# Designing an antibody Fv against a STAS domain-containing protein

The target is a STAS domain-containing protein from Uliginosibacterium.

Target sequence: MPVRRLKVCEALTIHHVHELAPELIAAACSGDTLKIDLSGVERIDSAGLQLLALLQREAGECQTRLEFENPSPAVTDLVGFYRLHSVLEGTAGQLRA

Starting binder, with heavy (HC) and light (LC) chains each numbered sequentially: VH: QVQLVQSGAEVKKPGSSVKVSCKASGGTFSNYDISWVRQAPGQGLEWMGWIAPLLGTTNYAQKFQGRVIITADESSNTAYMELNSLKSEDTAVYYCAKSPDRDDPDVGYDYAFIFVIWGQGTMVTVSS VL: DIVLTQTPLSLPVSLGDQASISCRSSQSLLGSSGNTYLHWYLQKPGQSPKLLIYKVSNRFSGVPDRFSGSGSGTDFTLKISRVEAEDLGVYFCSQISPDSPLTFGAGTKLELK

Here is the predicted structure of the unmutated complex.
Amino acid sequence: MPVRRLKVCEALTIHHVHELAPELIAAACSGDTLKIDLSGVERIDSAGLQLLALLQREAGECQTRLEFENPSPAVTDLVGFYRLHSVLEGTAGQLRA
Amino acid sequence: QVQLVQSGAEVKKPGSSVKVSCKASGGTFSNYDISWVRQAPGQGLEWMGWIAPLLGTTNYAQKFQGRVIITADESSNTAYMELNSLKSEDTAVYYCAKSPDRDDPDVGYDYAFIFVIWGQGTMVTVSS
Amino acid sequence: DIVLTQTPLSLPVSLGDQASISCRSSQSLLGSSGNTYLHWYLQKPGQSPKLLIYKVSNRFSGVPDRFSGSGSGTDFTLKISRVEAEDLGVYFCSQISPDSPLTFGAGTKLELK
């Protein structure tokens, strides 16, 4: 069973998500195990968080096992502000209701 | 510069509801979040909740959970706060306030819920 | 909830005085990023609050340099080096820590003697 690893570096913001999204979404639709290292994310905003939520949804639809690893302090703080820990954990906390 | 313009003052009876509007005069509404904060006469500030339109999420202070509904209409750049089952203790000025834009050069990318622009306030008086 | 205690509640001054306002939190406001999410607002009479200082010591755009913030952990101070008439009003500290409700201090009224 293949495991694919990707790392997001520097920024996960409105100015950067457009460039990052195609590769990340393609990996999330692989059906394999995907591990995304967030330790290098120095800046994040709500658009970056939206992309992470999108990846969890796409992985679920494509039956990819997605894990976010080593969230940086910036990611951790922002997730806490929005109360969106379920996005990082990949649980049934996909909030539609 | 974005401005937040709120609806006019209201006088309500106990047990009724109020819905206050907050219209943003420009910018892209999904670039920031809206919080609602109230101030009873002669009192301090009390946070009620926020809405993050881009994420499609809301959070309410525990005190108001079950009585407050915060919504946004992105097509009109308007946020709403509805407070139900009004009591005399709900007499206050109600403010909407916006966070920085996601790419705000003054504050940077770090923060939701620093209130950089406030609406003018809406007085809601609850009396029999 | 994180309680912010401001002292004094009322601070009478003469114009030109130095003023110092304290904000003490019930627990450390240091975040995992090393940031401290403690902010200061001024509400002038008859107006909405306005942001003065964010993250302890950063002056918001357009705020005069006579305003300064300092502190760490649980103890924070706002100083005004020379009070002007436009500085009169109520000062609030606030905090927004991840996973905690946003809270405000009770306010400090800066008023003329």

Every structure and binding outcome here comes from computation, not from experiment.

## The CDR3 loops and their neighbours

Design 1 makes the replacements HC F113Q/LC P98A in the starting binder, the current lead. HC F113 rests against target F81 and Y82, and LC P98 against target D77, G80 and F81. With this pair, the binder is expected to bind far less tightly. The glutamine only grazes Y82, the alanine reaches just G80, and neighbouring LC D99 loses its backbone hydrogen bond to target G80. Removing both rings probably strips nonpolar cover from the target's aromatic side chains.

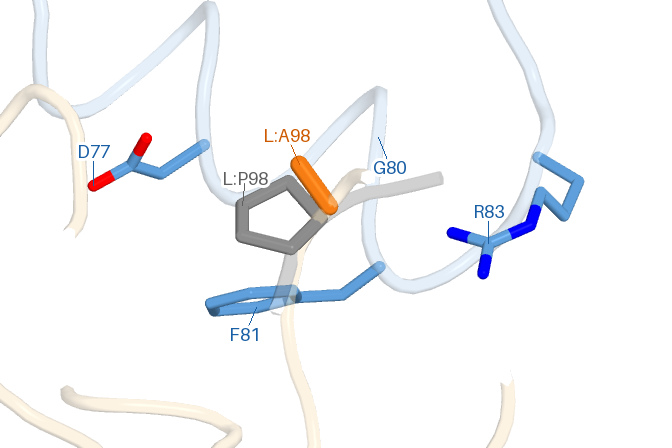
LC P98A beside target D77, G80, F81 and R83, with the old side chain gray, the new one orange and target residues blue. Here and below, any dashes link polar atoms that lie close in one sampled model; the description keeps to bonds found in a majority of the models.

Design 2 is LC S32E/LC P98M. The serine, in CDR-L1, touches target P73 and hydrogen-bonds to D77, while the proline covers target D77, G80 and F81. In this binder, the pair sharply reduces predicted binding. The glutamate touches target P73 and T76 but bonds to D77 only through its backbone. The methionine leaves G80 and F81 for T76 and D77, and LC D99 again lets go of G80. The rigid proline may be what holds CDR-L3 in position.

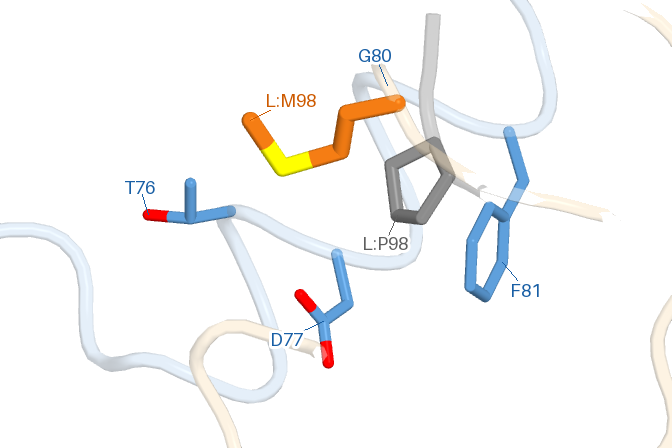
LC P98M beside target T76, D77, G80 and F81.

Design 3 is HC D103L/LC P101W. The aspartate touches and hydrogen-bonds to target H15, and the proline just brushes target R83. Predicted affinity decreases relative to the current lead. The leucine lies against target I14 and bonds to H15 through its backbone, while the tryptophan still hardly meets R83. Elsewhere, LC S33 loses a backbone bond to target D77, and LC D99 its packing against target G80. Either a lost polar side chain or a disturbed light-chain loop could be responsible.

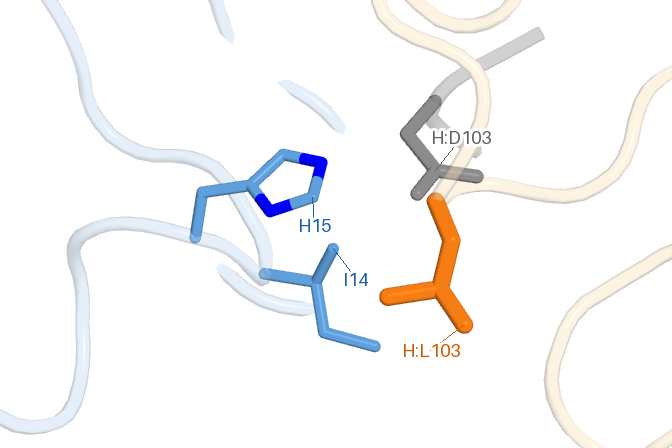
HC D103L beside target I14 and H15.

Design 4 is LC Y37D/LC D99G. The CDR-L1 tyrosine hydrogen-bonds to target D77 and leans on F81. The CDR-L3 aspartate pairs backbone to backbone with target G80 and hydrogen-bonds to H85. This variant's predicted affinity sinks far below that of the current lead. No reliable bound structure emerges, so there are no new contacts to inspect. A carboxylate placed near acidic D77 may be repelled, while glycine has no side chain to offer H85.

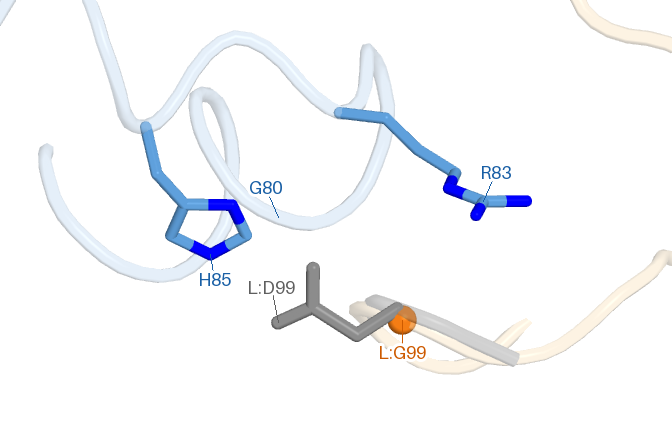
LC D99G beside target G80, R83 and H85.

## Around target Q50 and the stretch from D77 to L84

Design 5 is HC L54F/LC Y37V. The CDR-H2 leucine fits against target S46, A47 and Q50, and the tyrosine spans target D77 and F81. The change seems to hurt modelled binding. The phenylalanine keeps the backbone bond to Q50 but packs against S46 alone, and the valine loses D77 and scarcely reaches F81. A flat ring may fit this helix less well than leucine, and valine is probably too short to stand in for tyrosine.

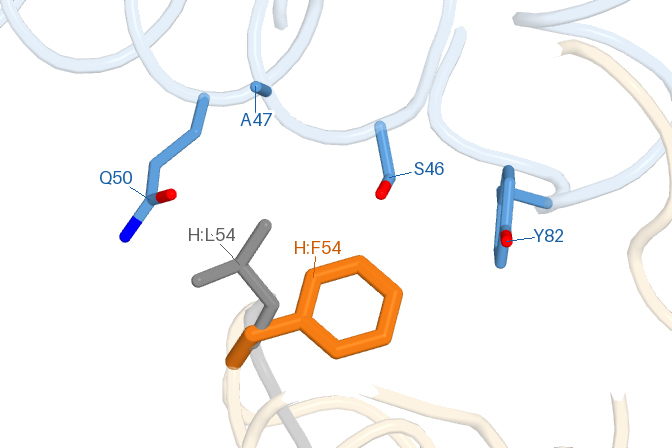
HC L54F beside target S46, A47, Q50 and Y82.

Design 6 is HC W50K/LC S100W. The CDR-H2 tryptophan lies against target Y82, and the serine's backbone hydrogen-bonds to target R83. With these replacements, the binder is expected to bind much less tightly. The lysine still meets Y82, but the new tryptophan only skims R83, and the binder shifts on the target. HC N59 parts from target R83, HC F113 parts from Y82, and LC S32 loses its bond to D77. A charge in the aromatic cluster, added bulk in CDR-L3, or both may force the movement.

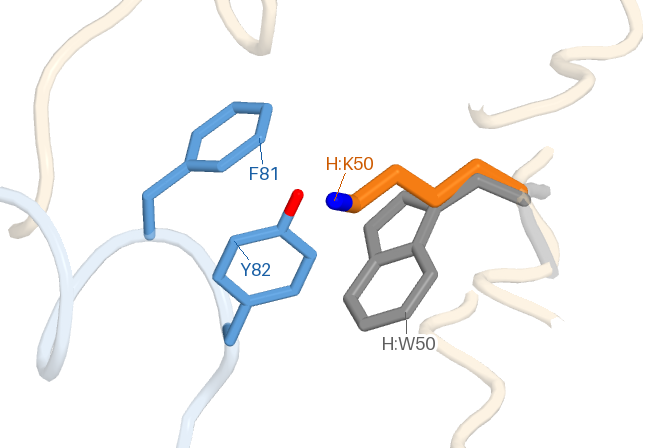
HC W50K beside target F81 and Y82.

Design 7 is LC G31D/LC P98A. The CDR-L1 glycine sits at the very edge of target D77, which the proline contacts along with G80 and F81. In this binder, the pair greatly reduces predicted binding, and the complex cannot be modelled with confidence. Alanine at LC 98 has already featured in one large loss, and another acid near D77 may add repulsion.

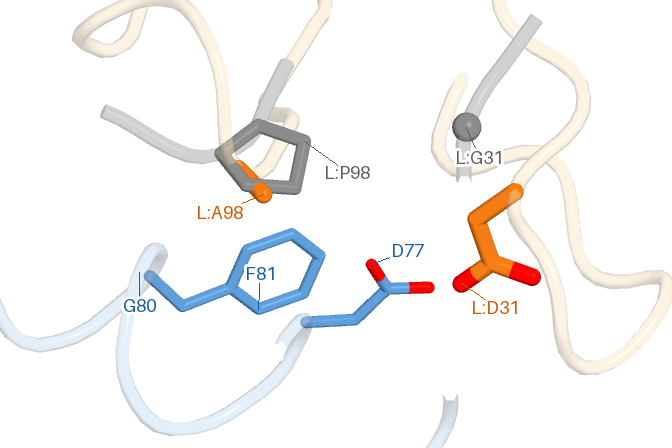
LC G31D/LC P98A beside target D77, G80 and F81.

Design 8 is HC D33N/LC Y37F. The CDR-H1 aspartate touches and hydrogen-bonds to target Y82, and the tyrosine does the same with target D77 while also touching F81. Computed affinity decreases relative to the current lead. The asparagine preserves the Y82 interactions, whereas the phenylalanine keeps F81 but loses D77. This points to the missing hydroxyl, although losing the charge at HC 33 could also weaken a bond that looks unchanged.

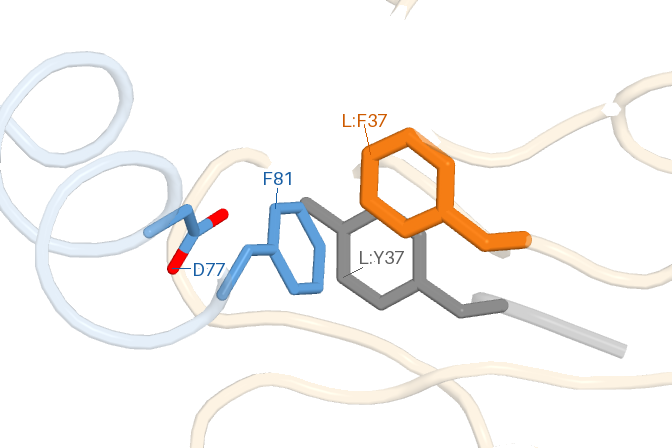
LC Y37F beside target D77 and F81.

Design 9 is HC T57Y/LC P98W. The CDR-H2 threonine lightly touches target L84, and the proline lies across target D77, G80 and F81. This variant's affinity is predicted to fall far below the current lead's, and its placement on the target is uncertain. Small, flexible and bulky replacements for LC P98 have now all accompanied large losses. None is tested alone, but together they suggest that proline's shape and backbone constraint matter more than size.

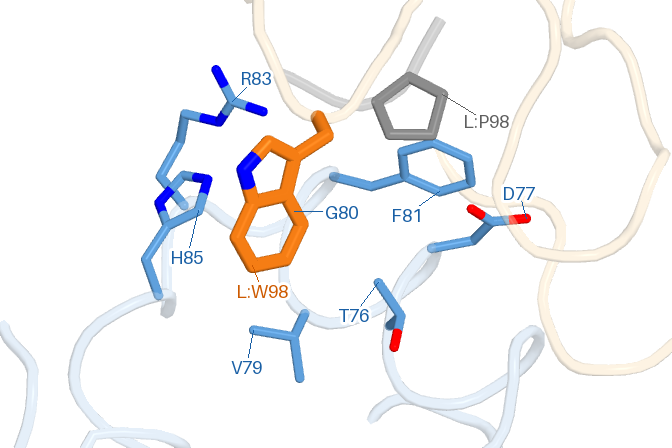
LC P98W among target residues including D77, G80, F81 and H85.

Design 10 is HC A52D/LC S32D. The CDR-H2 alanine sits against target Y82, and the serine touches target P73 and bonds to D77. The change seems to hurt predicted binding badly. Without a dependable model of the complex, the explanation rests on chemistry: one aspartate may bury a charge against Y82, and the other may repel D77.

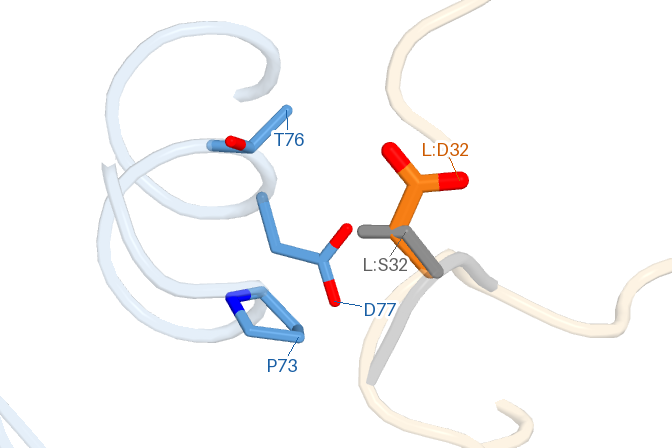
LC S32D beside target P73, T76 and D77.

## The target loop at I14 and the light-chain contacts

Design 11 is HC R102L/HC A112G, both in CDR-H3. The arginine lies along target I14, D45 and S46, and the alanine grazes target Y82. With this pair, the binder is expected to bind more tightly, and it becomes the current lead. The leucine keeps I14 and D45, while the glycine has no lasting contact. HC T57 settles against target L84, although LC Y37 loses its hold on target D77, so that hydrogen bond seems not to be indispensable. Leucine may supply the useful packing without the cost of taking a charge out of water, and glycine may let the loop relax. Their contributions cannot be separated.

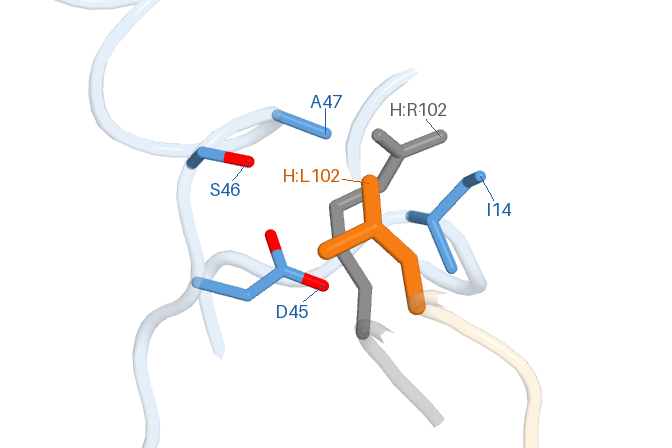
HC R102L beside target I14, D45, S46 and A47.

Design 12 adds HC N31T/LC I96T to that lead. The CDR-H1 asparagine brushes target I14, and the CDR-L3 isoleucine rests on target F81. In this binder, the pair boosts predicted binding, and both replacements join the current lead. Each threonine makes only marginal contact, with I14 and F81 respectively, so the local contacts do not explain the gain. Elsewhere, HC D103 gains packing against target H15, and LC S32 against target P73 and T76, which suggests that the loops settle a little differently.

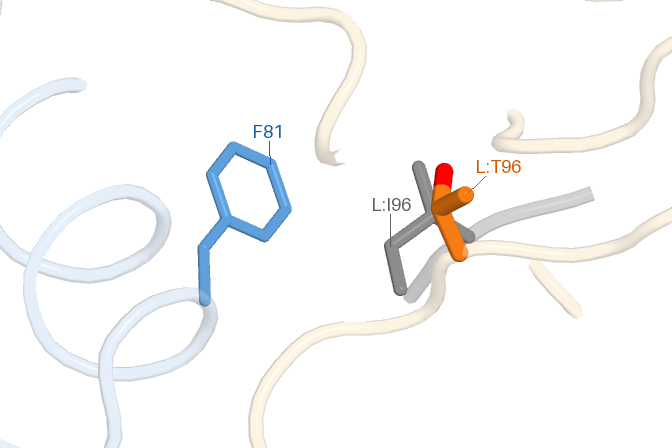
LC I96T beside target F81.

Design 13 is LC S33R/LC P101V. The CDR-L1 serine touches target P73 and bonds to D77 through both backbone and side chain, while the proline skims target R83. Predicted affinity drops steeply relative to the current lead, and no trustworthy bound arrangement is found. Although arginine complements the charge of D77, it may be too long for a site where serine bonds at close range. The lost proline may also contribute.

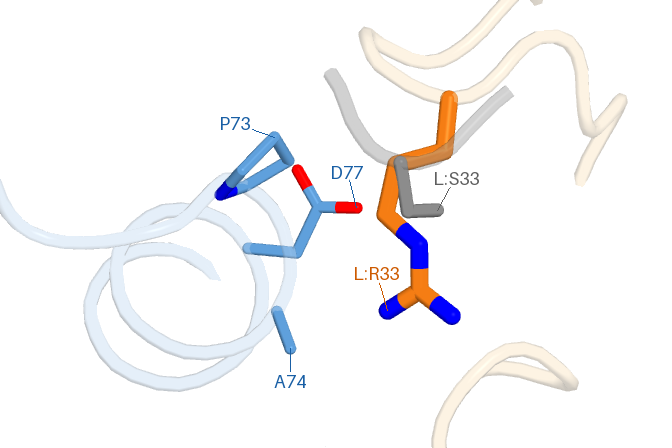
LC S33R beside target P73, A74 and D77.

Design 14 is HC I114N/LC D99G. The CDR-H3 isoleucine has no consistent target contact, whereas the aspartate engages target G80 and H85. This variant's modelled affinity sinks below the current lead's. The asparagine also stays clear of the target, and the glycine keeps only the backbone bond to G80. HC Y109 gains target T13, but HC D103 loses its packing against target H15 and LC S32 a bond to target D77. Losing H85 is a plausible cause, though a polar residue at HC 114 could also unsettle its loop.

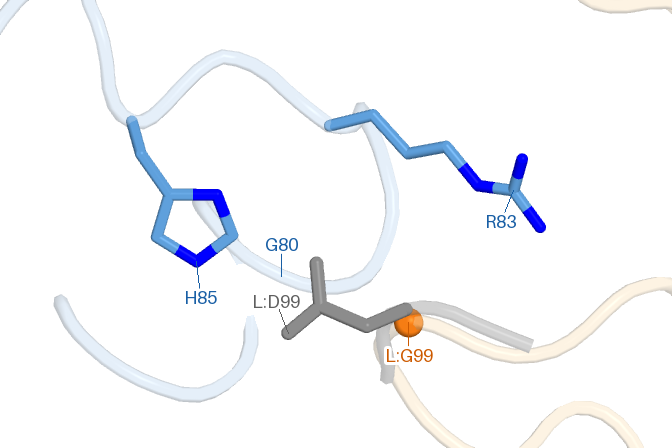
LC D99G beside target G80, R83 and H85.

Design 15 is HC Y109F/LC T96F. In the current lead, the CDR-H3 tyrosine lies against target D45, and the threonine just reaches target F81. The change seems to hurt predicted binding. HC F109 trades D45 for target T13, H15 and R43, LC F96 still only grazes F81, and HC N59 loses target R83. The new neighbours may not make up for those lost, or the ring at LC 96 may crowd nearby loops.

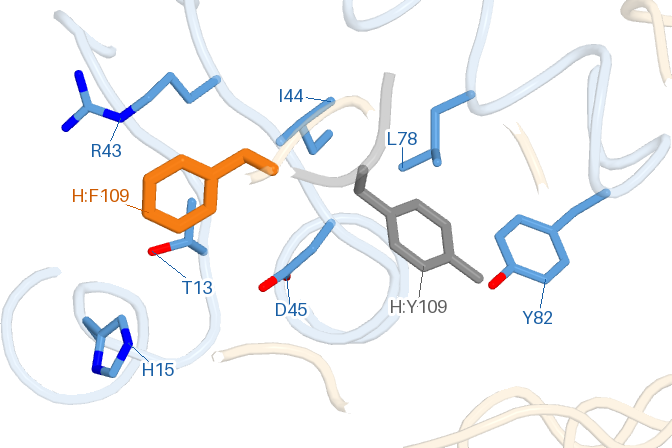
HC Y109F among target residues including T13, H15, R43 and D45.

## The interface as a whole

The best overall is design 12, which carries HC N31T/HC R102L/HC A112G/LC I96T. It is predicted to bind far better than the starting binder, and its interface is modelled with confidence.

Final sequence: VH: QVQLVQSGAEVKKPGSSVKVSCKASGGTFSTYDISWVRQAPGQGLEWMGWIAPLLGTTNYAQKFQGRVIITADESSNTAYMELNSLKSEDTAVYYCAKSPDLDDPDVGYDYGFIFVIWGQGTMVTVSS VL: DIVLTQTPLSLPVSLGDQASISCRSSQSLLGSSGNTYLHWYLQKPGQSPKLLIYKVSNRFSGVPDRFSGSGSGTDFTLKISRVEAEDLGVYFCSQTSPDSPLTFGAGTKLELK

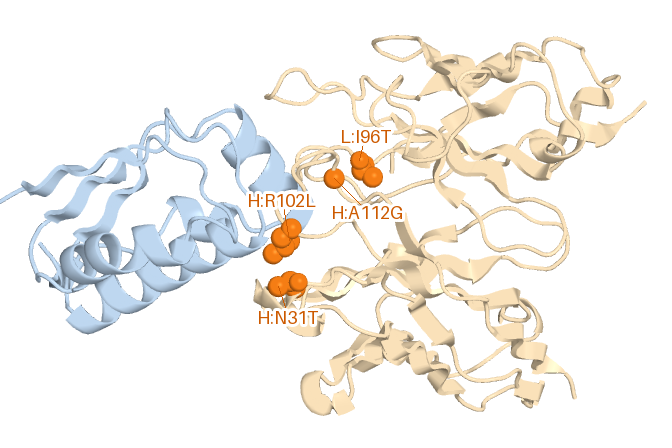
The final complex, with the target pale blue, the binder pale orange and the side chains that differ from the start as orange spheres.

The predictions favor a binder that encloses target F81 and Y82 in mostly nonpolar side chains: aromatics at HC 50, HC 113 and LC 37, a small alanine at HC 52 and proline at LC 98, with HC D33 hydrogen-bonding to Y82. Target D77 suits neutral hydrogen-bond donors, supplied by LC S32, S33 and Y37. LC D99 holds target G80 and H85, the backbone of LC S100 holds target R83, and leucines at HC 54 and 55 cover the target helix from S46 to Q50.

Because every replacement comes paired with another, preferences at single positions remain inferences. The predictions favor leucine at HC 102, against target I14 and D45, together with glycine at HC 112, and threonines at HC 31 and LC 96 together. They argue against acids near target D77, new charges against target Y82, bulky residues in place of the contacting light-chain serines, removal of the LC D99 side chain, and replacement of LC P98.